The target is a DUF4387 domain-containing protein from Hippea.

Target sequence: MRLKEAVKVLRSKNAGVWHITIDIVFKSEELYERAKLRLNRDFFKKLYKREDLMYFECDGINTLKVSFLRDASAGSLSDTDCLGANFYIPLLDVEI

Starting antibody Fv, numbered sequentially along each chain: VH: EVQLLESGGGLVQPGGSLRLSCAASGFPLYLRALSWVRQAPGKGLEWVSTISSGEGDTYDAESVKGRFTISRDNSKNTLYLQMNSLRAEDTAVYYCAKVKKYKINGIVHRWFDPWGQGTLVTVSS VL: QSALTQPRSVSGSPGQSVTISCTGTRSDVGGLTFVSWYQQHPGKAPKVIIYDTSTRPSGVPDRFSGSKSGNTASLTISGLQAEDEADYYCSATHGDEDLFGGGTKVTVL

Predicted starting complex, target first:
Amino acid sequence: MRLKEAVKVLRSKNAGVWHITIDIVFKSEELYERAKLRLNRDFFKKLYKREDLMYFECDGINTLKVSFLRDASAGSLSDTDCLGANFYIPLLDVEI
Amino acid sequence: EVQLLESGGGLVQPGGSLRLSCAASGFPLYLRALSWVRQAPGKGLEWVSTISSGEGDTYDAESVKGRFTISRDNSKNTLYLQMNSLRAEDTAVYYCAKVKKYKINGIVHRWFDPWGQGTLVTVSS
Amino acid sequence: QSALTQPRSVSGSPGQSVTISCTGTRSDVGGLTFVSWYQQHPGKAPKVIIYDTSTRPSGVPDRFSGSKSGNTASLTISGLQAEDEADYYCSATHGDEDLFGGGTKVTVL
């Protein structure tokens, strides 16, 4: 099953000037728990190439969340995604 | 619709053994950590033992370490607590509970939802 | 002895507010980060009413609220009702163990 089929929310956004936050809200507890078998901190660190990636498991709302530093600050000249809205895209076709 | 039902409680002499069962329905046991929590008559809650999801690492309270063994049988969707070398202070209602977590990297904060209705263990001569 | 200290009892009249404190008292428990709160009626299993310090599970009335300041967590019951008369326990995680407070009896006058 593709990740995009298991979630009701898959969204990235800026968290301040230097950080991206990605929210992954699952359709059910079963899908959330199955996804955690593959989607762990090491998985996200490798995908986004960030050793300092923050990783959150929120069992109460069936949600995985990650946060990490951007390569370019929001709104700077190097910034190709000023709202931080496209960082979720590599996750869409991940198998779970 | 998640349900936990304890059984196997009863009267046992000091030094004896007893095995508690917790039948789970509404979720596969291997997907979630599960705990035993006990309550002596008229007393507060005391955590006893936890078995983790997946690989099934176990953690025991110091008061029961070496005497109690938590385990599960995924084919029967049942959690167990094997209690050996029982003492009078082990007299309690024993609850099983599904463990939920809030995890930030390696830091874990646990809470219990739902609980079973409990089974009474009485250790008396 | 409990690593988390709660008052033994609190009381209030219907419609009033009561607050239950939960304080880490062992030196290795340090500052509390997250707590959960459980309600237990006589002869019944505990039921979670607050997790992650301030979050209510679905089905728990909004008159129950949780907060934390420093090393003390608080459960507040506003608009106190007769059915709120029960024992209340706080809980926190410390390493591989789960800690419970000694419990607080709430009496509705």
């Amino acid at each position: 099953m593709r990740l995009k089929e298991a979630v009701k929310v898959l969204r990235s956004k800026n968290a301040g000037v230097w950080h991206i936050t990605i929210d992954i809200v699952f359709k059910s507890e079963e899908l959330y728990e199955r996804a955690k078998l593959r989607l762990n901190r090491d998985f996200f660190k490798k995908l986004y190439k960030r050793e300092d990636l923050m990783y959150f498991e929120c069992d109460g709302i069936n949600t995985l969340k990650v946060s990490f530093l951007r390569d370019a600050s929001a709104g700077s000249l190097s910034d190709t995604d000023c709202l931080g809205a496209n960082f979720y895209i590599p996750l869409l076709d991940v198998e779970i | 619709e998640v349900q936990l039902l304890e059984s196997g409680g009863g009267l046992v002499q000091p030094g004896g053994s007893l095995r508690l069962s917790c039948a789970a329905s509404g979720f596969p046991l291997y997907l979630r950590a599960l705990s035993w929590v006990r309550q002596a008559p008229g007393k507060g809650l005391e955590w006893v033992s936890t078995i983790s999801s997946g690989e099934g690492d176990t953690y025991d309270a110091e008061s029961v370490k070496g005497r109690f063994t938590i385990s599960r049988d995924n084919s029967k969707n049942t959690l167990y607590l094997q209690m050996n070398s029982l003492r009078a202070e082990d007299t309690a209602v024993y609850y099983c509970a599904k463990v939920k977590k809030y995890k930030i990297n390696g830091i874990v904060h646990r809470w219990f939802d739902p609980w079973g209705q409990g089974t009474l263990v009485t250790v008396s001569s | 002895q409990s690593a988390l200290t709660q008052p033994r009892s609190v009381s209030g009249s219907p419609g009033q507010s009561v607050t239950i404190s939960c304080t880490g008292t062992r030196s290795d428990v340090g500052g509390l980060t997250f707590v959960s709160w459980y309600q237990q009626h006589p002869g019944k299993a505990p039921k979670v009413i607050i997790y992650d310090t301030s979050t209510r599970p679905s089905g728990v009335p909004d008159r129950f609220s949780g907060s934390k300041s420093g090393n003390t967590a608080s459960l507040t019951i506003s608009g106190l009702q007769a059915e709120d008369e029960a024992d209340y326990y706080c809980s926190a995680t410390h390493g591989d163990e789960d800690l419970f407070g000694g419990g607080t009896k709430v009496t509705v006058l």

All structures and outcomes here are computed predictions, not experimental measurements.

## Round 1

After heavy-chain Y102H, how well does this binder bind?

Prediction: Probably less well than the starting design. In CDR-H3, Y102 rests against target C58. With histidine, the complex cannot be modelled reliably, so the new contacts are unknown. A smaller, more polar ring may suit this spot poorly.

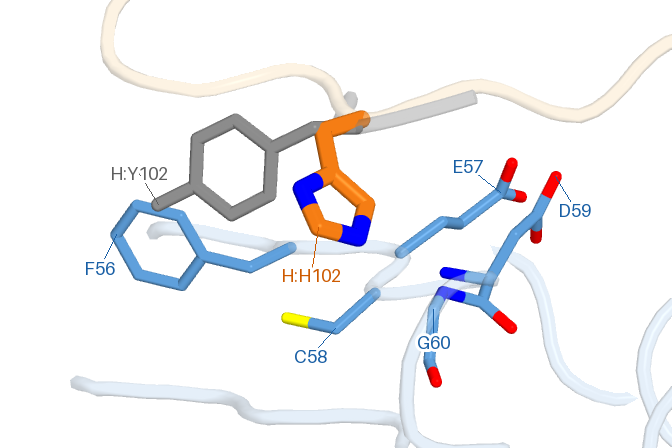
Heavy-chain Y102H near target F56, E57 and C58, with the old side chain gray, the new one orange and target residues blue. Dashes in these pictures mark polar contacts in a single prediction; only those that persist from model to model count as bonds in the text.

## Round 2

Does the variant with heavy-chain K101Q, I104V and N105D represent an improvement in binding?

Prediction: No, a regression. These CDR-H3 positions run alongside a target strand. K101 forms a salt bridge with target E57, I104 lies against target F56, and N105 hydrogen-bonds to target R41 and Y55. The variant's placement is uncertain, and no single edit can be blamed.

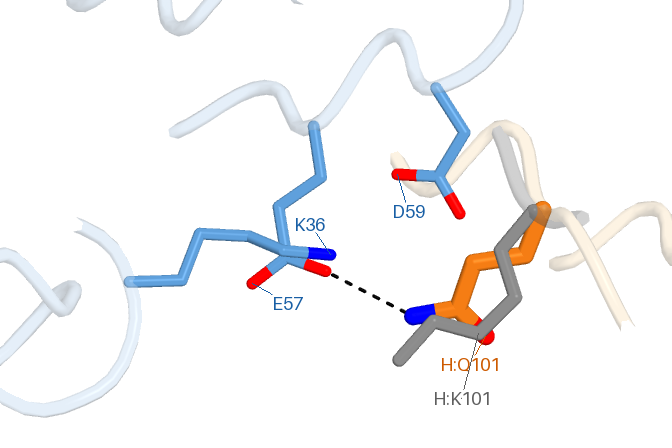
Heavy-chain K101Q with target K36, E57 and D59.

## Round 3

What is the expected binding outcome of heavy-chain N105E?

Prediction: Probably unchanged binding. Glutamate replaces the hydrogen bond to target R41 with a salt bridge, while still touching target M54 and bonding to the backbone of target Y55. The charge pair seems to add nothing overall, and N105 stays.

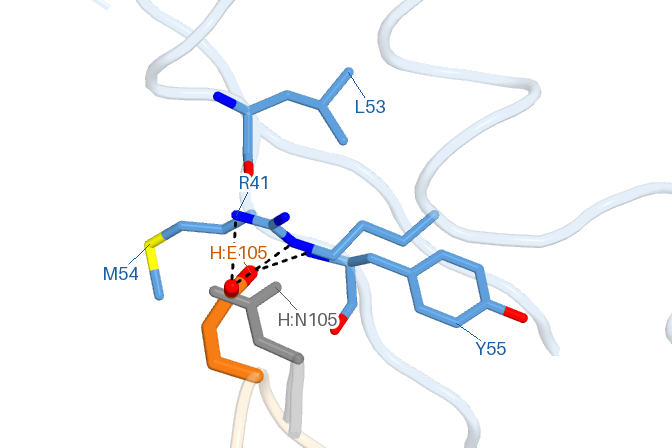
Heavy-chain N105E with target R41, M54 and Y55.

## Round 4

Would the variant with heavy-chain L31I, V99R and N105K outcompete the best design so far?

Prediction: No, plausibly it would lose by a wide margin. L31 in CDR-H1 sits against target E33, and V99 in CDR-H3 only grazes target D59. No dependable complex emerges. Lysine at 105 might be repelled by target R41, but that edit is not tested alone.

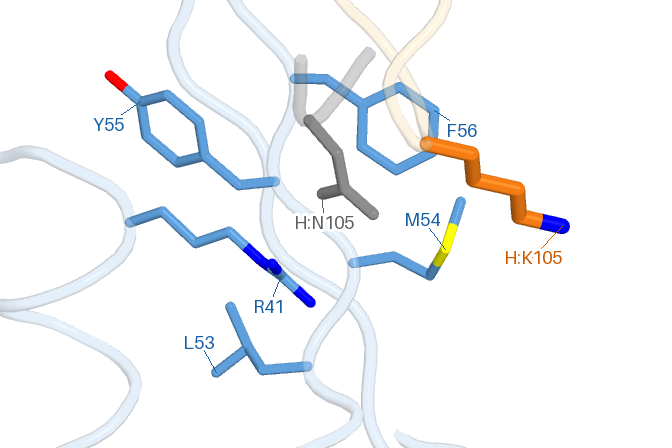
Heavy-chain N105K, laid onto the earlier design's pose, with target R41, M54 and Y55.

## Round 5

Where does heavy-chain K100R stand relative to the best design so far?

Prediction: Behind it. K100 in CDR-H3 leans on target D59. Arginine keeps the positive charge, yet leaves the binder without a trustworthy placement. Its broader tip may fit less well, though there are no new contacts to confirm this.

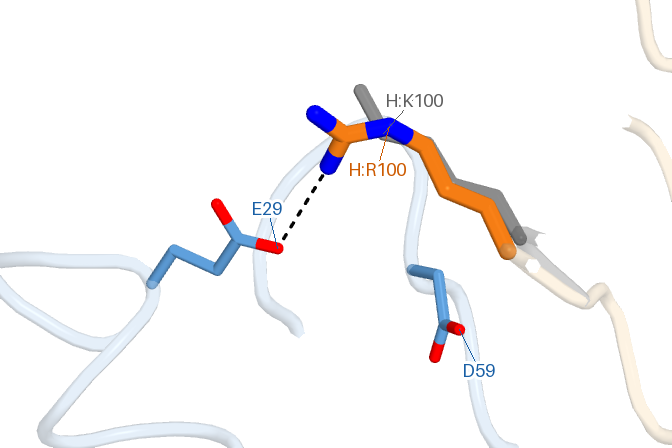
Heavy-chain K100R with target E29 and D59.

## Round 6

Would heavy-chain K98R and K103P with light-chain Y51R bind better or worse than the best design so far?

Prediction: Much worse. In CDR-H3, K98 forms a salt bridge with target E29, and K103 pairs backbone to backbone with target E57. Light-chain Y51, a framework residue, touches target G60. The new arrangement is unresolved. Proline lacks a backbone NH and could disrupt the pairing, although the other edits may also contribute.

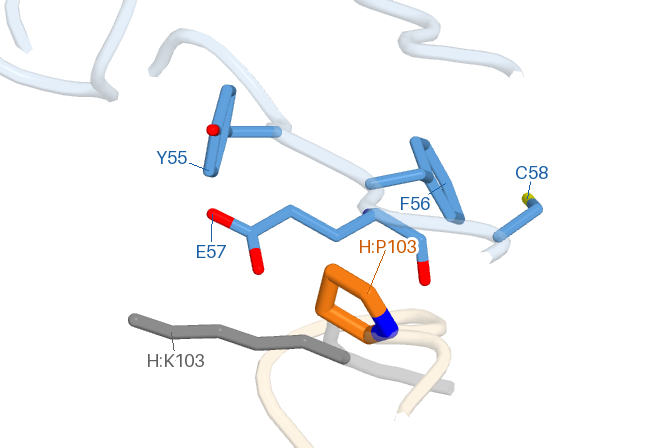
Heavy-chain K103P, laid onto the earlier design's pose, with target F56, E57 and C58.

## Round 7

After heavy-chain K101H, how well does this binder bind?

Prediction: Probably far better than before. Lysine forms a salt bridge with target E57 but sits close to the positive target K36. Histidine hydrogen-bonds to target E57 instead, keeps the backbone bonds with target D59 and now nestles against that residue, as does heavy-chain W111. Relief of repulsion and a closer fit likely explain the gain. K101H is carried forward.

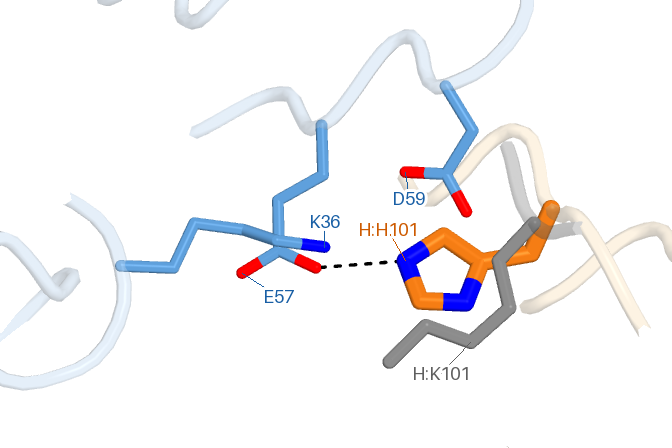
Heavy-chain K101H with target K36, E57 and D59.

## Round 8

Does heavy-chain N105D represent an improvement in binding?

Prediction: No, a regression. Aspartate forms a salt bridge with target R41 and keeps the backbone pairing with target Y55. However, it loses the side-chain bond to that backbone and the contact with target M54, while heavy-chain W111 leaves target D59. Glutamate kept those Y55 and M54 contacts in round 3, suggesting they matter more than charge.

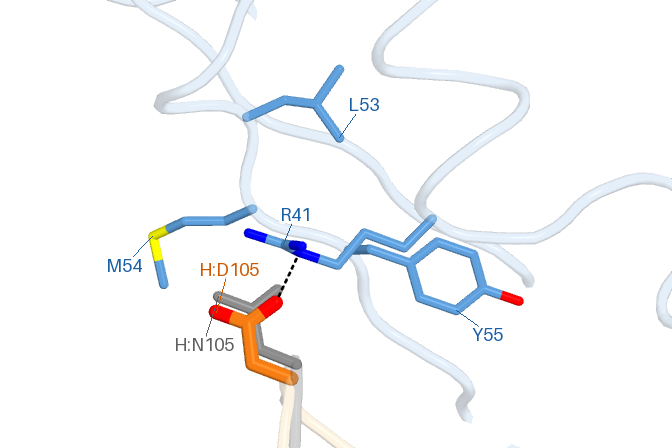
Heavy-chain N105D with target R41, M54 and Y55.

## Round 9

What is the expected binding outcome of heavy-chain L31Q, Y102M and N105F?

Prediction: Probably greatly diminished binding. Q31 still meets target E33 but loses target L37. M102 gives up target C58 and only brushes target E57. F105 touches target M54 without asparagine's hydrogen bonds to target R41 and Y55. Each edit sheds contacts, so all may contribute.

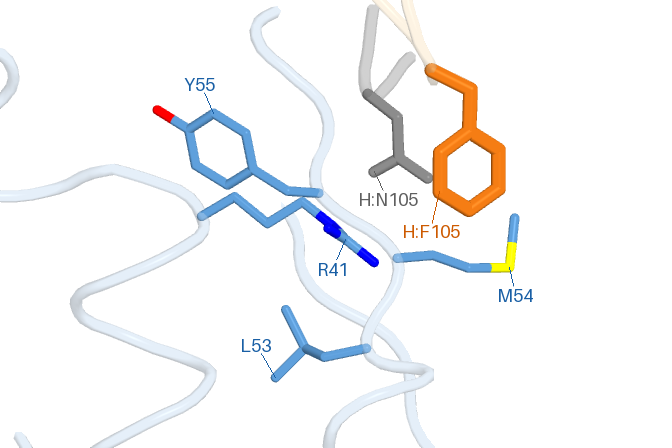
Heavy-chain N105F with target R41, M54 and Y55.

## Round 10

Would heavy-chain K100R and Y102A with light-chain Y51S outcompete the best design so far?

Prediction: No, plausibly this variant would lose heavily. It cannot be placed with confidence. K100R is already unfavorable alone in round 5, and alanine and serine remove the rings that meet target C58 and G60, which may compound the loss.

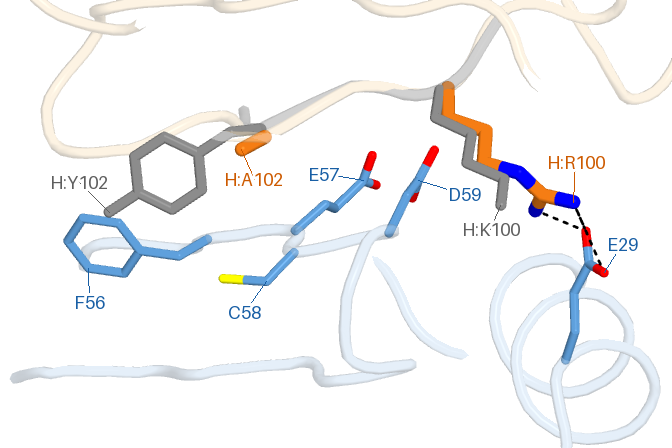
Heavy-chain K100R and Y102A with target E29, C58 and D59.

## Round 11

Where does the variant with heavy-chain F27N, R32N and K100N stand relative to the best design so far?

Prediction: Far behind it. In CDR-H1, N27 gains a contact with target E30, but N32 merely skims target E29, forfeiting arginine's salt bridges to target E33 and D59. N100 still touches target D59, while heavy-chain W111 no longer does. Removing positive charge from this acidic patch is a plausible cause.

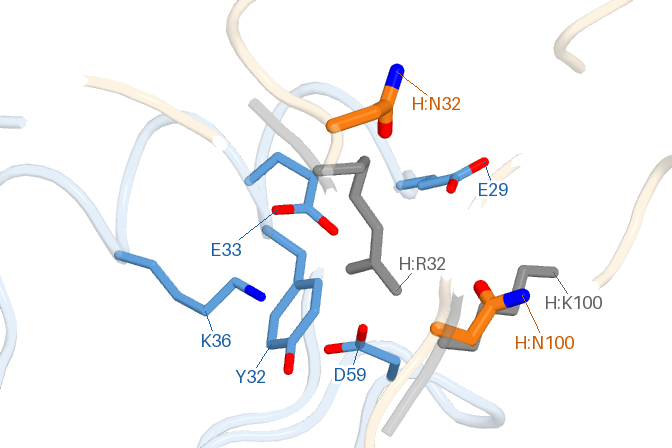
Heavy-chain R32N and K100N with target E29, E33 and D59.

## Round 12

Would heavy-chain H101Y bind better or worse than the best design so far?

Prediction: Much worse. Histidine hydrogen-bonds to target E57 and fits against target D59, whereas tyrosine yields no reliable complex. The site may need histidine's compact size and ring nitrogens, since removing lysine's charge is evidently not enough.

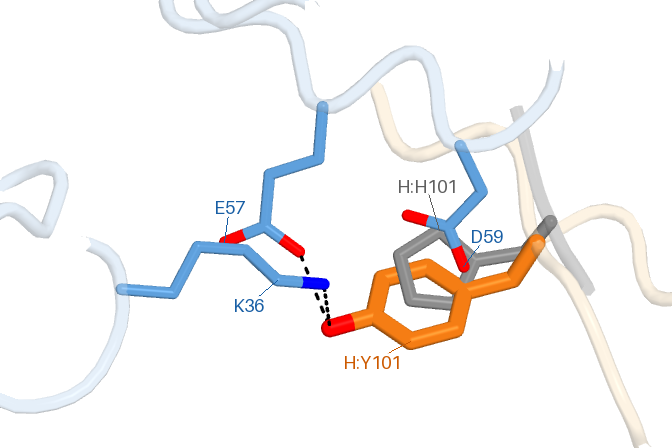
Heavy-chain H101Y with target K36, E57 and D59.

## Round 13

After heavy-chain L31V, K98H and Y102R, how well does this binder bind?

Prediction: Probably far less well than before. V31 no longer reaches target L37, H98 loses the salt bridge to target E29, and R102 makes only glancing contact with target E57 and C58. Heavy-chain N105 also loses target R41. Heavy-chain Y30 picks up target L37 and heavy-chain K100 pairs with target E29, apparently without compensating.

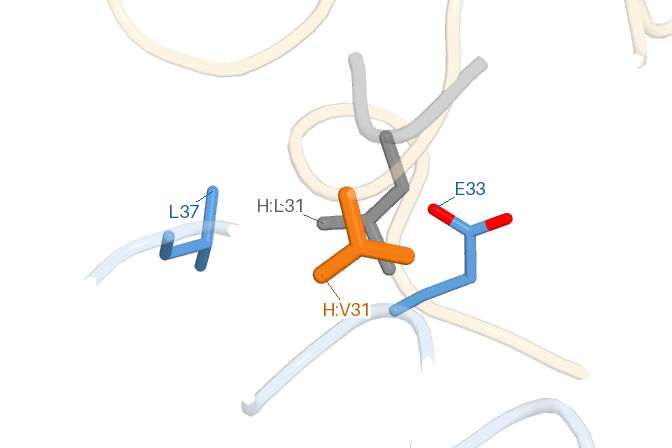
Heavy-chain L31V with target E33 and L37.

## Round 14

Does heavy-chain Y102L represent an improvement in binding?

Prediction: Yes, an improvement. Leucine sits against target C58 just as tyrosine does, so the contacts alone do not explain the gain. A branched, nonpolar side chain may fit especially well here. Y102L is carried forward.

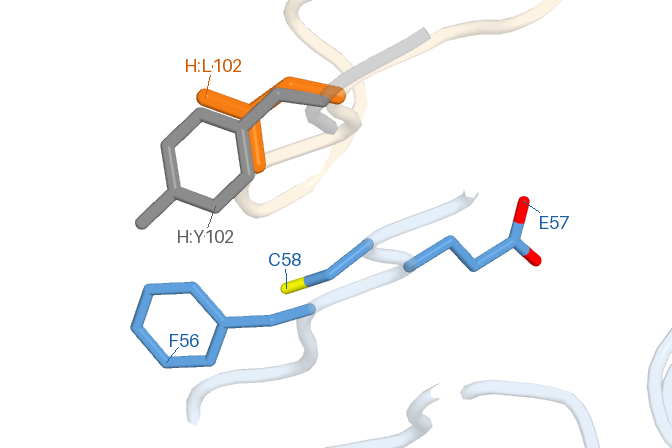
Heavy-chain Y102L with target F56, E57 and C58.

## Round 15

What is the expected binding outcome of heavy-chain N105Q and W111V with light-chain Y51N?

Prediction: Probably sharply diminished binding. W111 in CDR-H3 covers target D59 and G60, and light-chain Y51 touches target G60 and bonds to its backbone. The variant's position is uncertain. Losing both rings may strip support from this target loop, but that cannot be separated from lengthening the amide at 105.

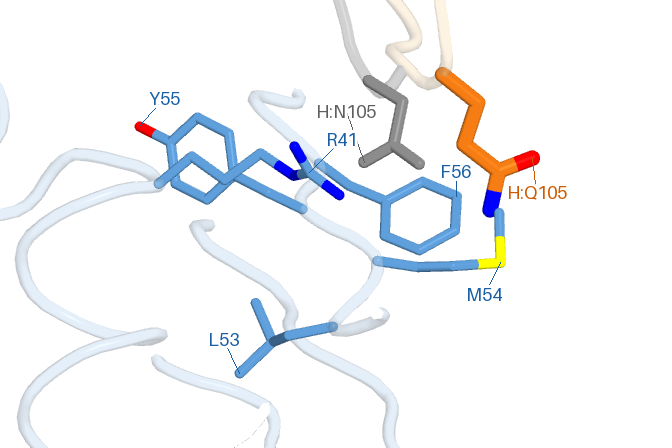
Heavy-chain N105Q, laid onto the earlier design's pose, with target R41, M54 and Y55.

## Round 16

Would the variant with heavy-chain Y30R, V99I and I104V outcompete the best design so far?

Prediction: No, plausibly it would lose badly. Position 30 in CDR-H1 has no lasting target contact either way, position 99 still grazes target D59, and V104 still meets target F56. Heavy-chain N105 loses its hydrogen bond to target R41, but the contacts only partly explain so large a drop.

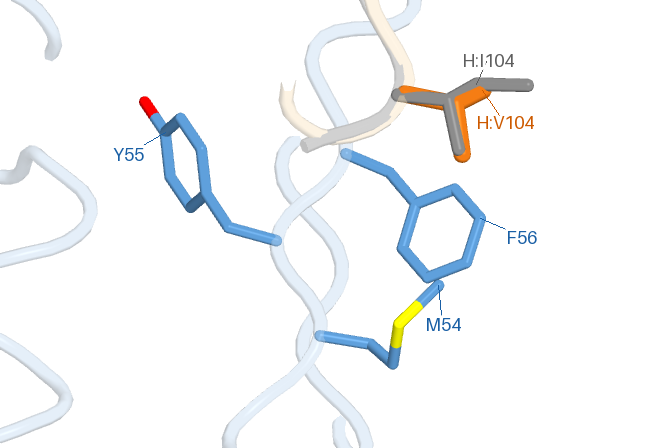
Heavy-chain I104V with target M54, Y55 and F56.

## Round 17

Where does the variant with heavy-chain P28T, G54V and H109F stand relative to the best design so far?

Prediction: Ahead of it. In CDR-H1, threonine turns proline's faint contact with target E30 into a hydrogen bond. In CDR-H2, valine adds nonpolar contact with target L37 where glycine had none. Position 109 in CDR-H3 stays clear of the target. The new contacts plausibly help, though no edit is isolated. All three are carried forward.

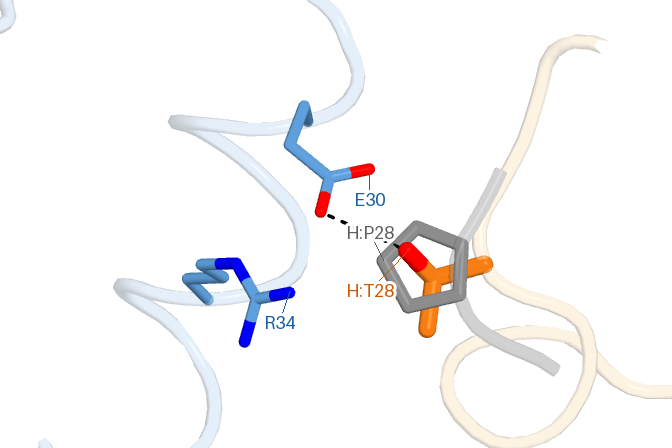
Heavy-chain P28T with target E30 and R34.

## Round 18

Would heavy-chain K98N and N105G with light-chain Y51L bind better or worse than the best design so far?

Prediction: Much worse. N98 loses the salt bridge to target E29, G105 keeps only its backbone pairing with target Y55, and light-chain L51 leaves target G60. Heavy-chain R32 also loses its salt bridges to target E33 and D59, suggesting that the interface loosens beyond the edited sites.

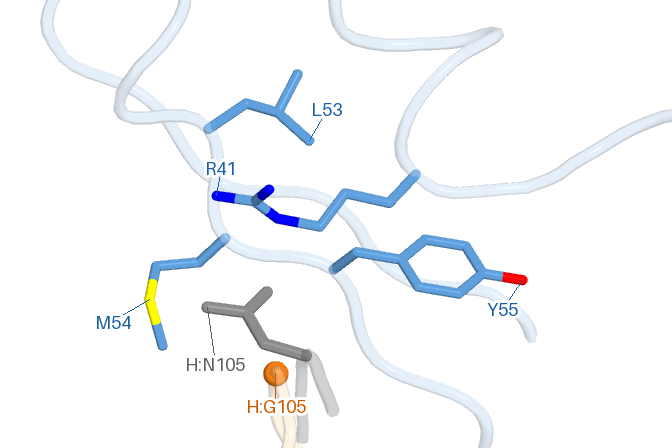
Heavy-chain N105G with target R41, M54 and Y55.

## What does this target want from a binder?

The best design overall comes from round 17 and carries heavy-chain P28T, G54V, K101H, Y102L and H109F. It is predicted to bind far better than the starting design.

Final sequence: VH: EVQLLESGGGLVQPGGSLRLSCAASGFTLYLRALSWVRQAPGKGLEWVSTISSVEGDTYDAESVKGRFTISRDNSKNTLYLQMNSLRAEDTAVYYCAKVKHLKINGIVFRWFDPWGQGTLVTVSS VL: QSALTQPRSVSGSPGQSVTISCTGTRSDVGGLTFVSWYQQHPGKAPKVIIYDTSTRPSGVPDRFSGSKSGNTASLTISGLQAEDEADYYCSATHGDEDLFGGGTKVTVL

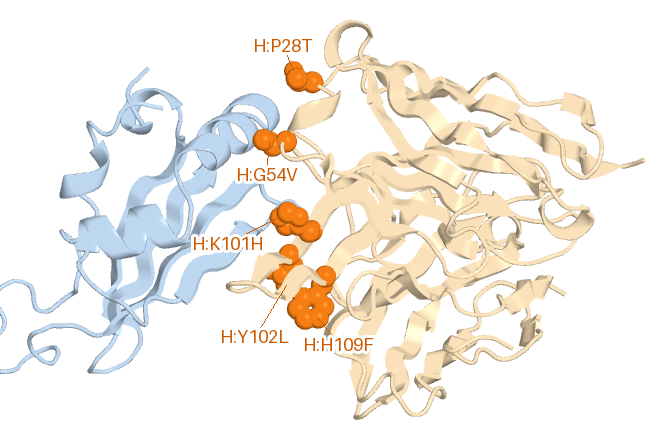
The whole final complex, with the target pale blue, the binder pale orange and side chains that differ from the start as orange spheres.

The predictions favor a CDR-H3 whose heavy-chain positions 101, 103 and 105 pair with the backbone of target D59, E57 and Y55. Single edits support histidine at 101, near target E57 and K36, and leucine at 102, against target C58. At 105, asparagine or glutamate can engage target R41, M54 and Y55 together.

Around this core, the predictions favor keeping positive heavy-chain R32, K98 and K100 beside acidic target E29, E33 and D59. Nonpolar heavy-chain L31 and V54 cover target L37, heavy-chain I104 meets target F56, and heavy-chain T28 hydrogen-bonds to target E30. The rings of heavy-chain W111 and light-chain Y51 flank target G60. Except for K100, support for these residues comes only from contacts and combined edits.

In the heavy chain, the predictions argue against arginine at 100, lysine or tyrosine at 101, histidine at 102 and aspartate at 105. They also caution against assuming that a salt bridge helps when it costs packing or brings like charges together.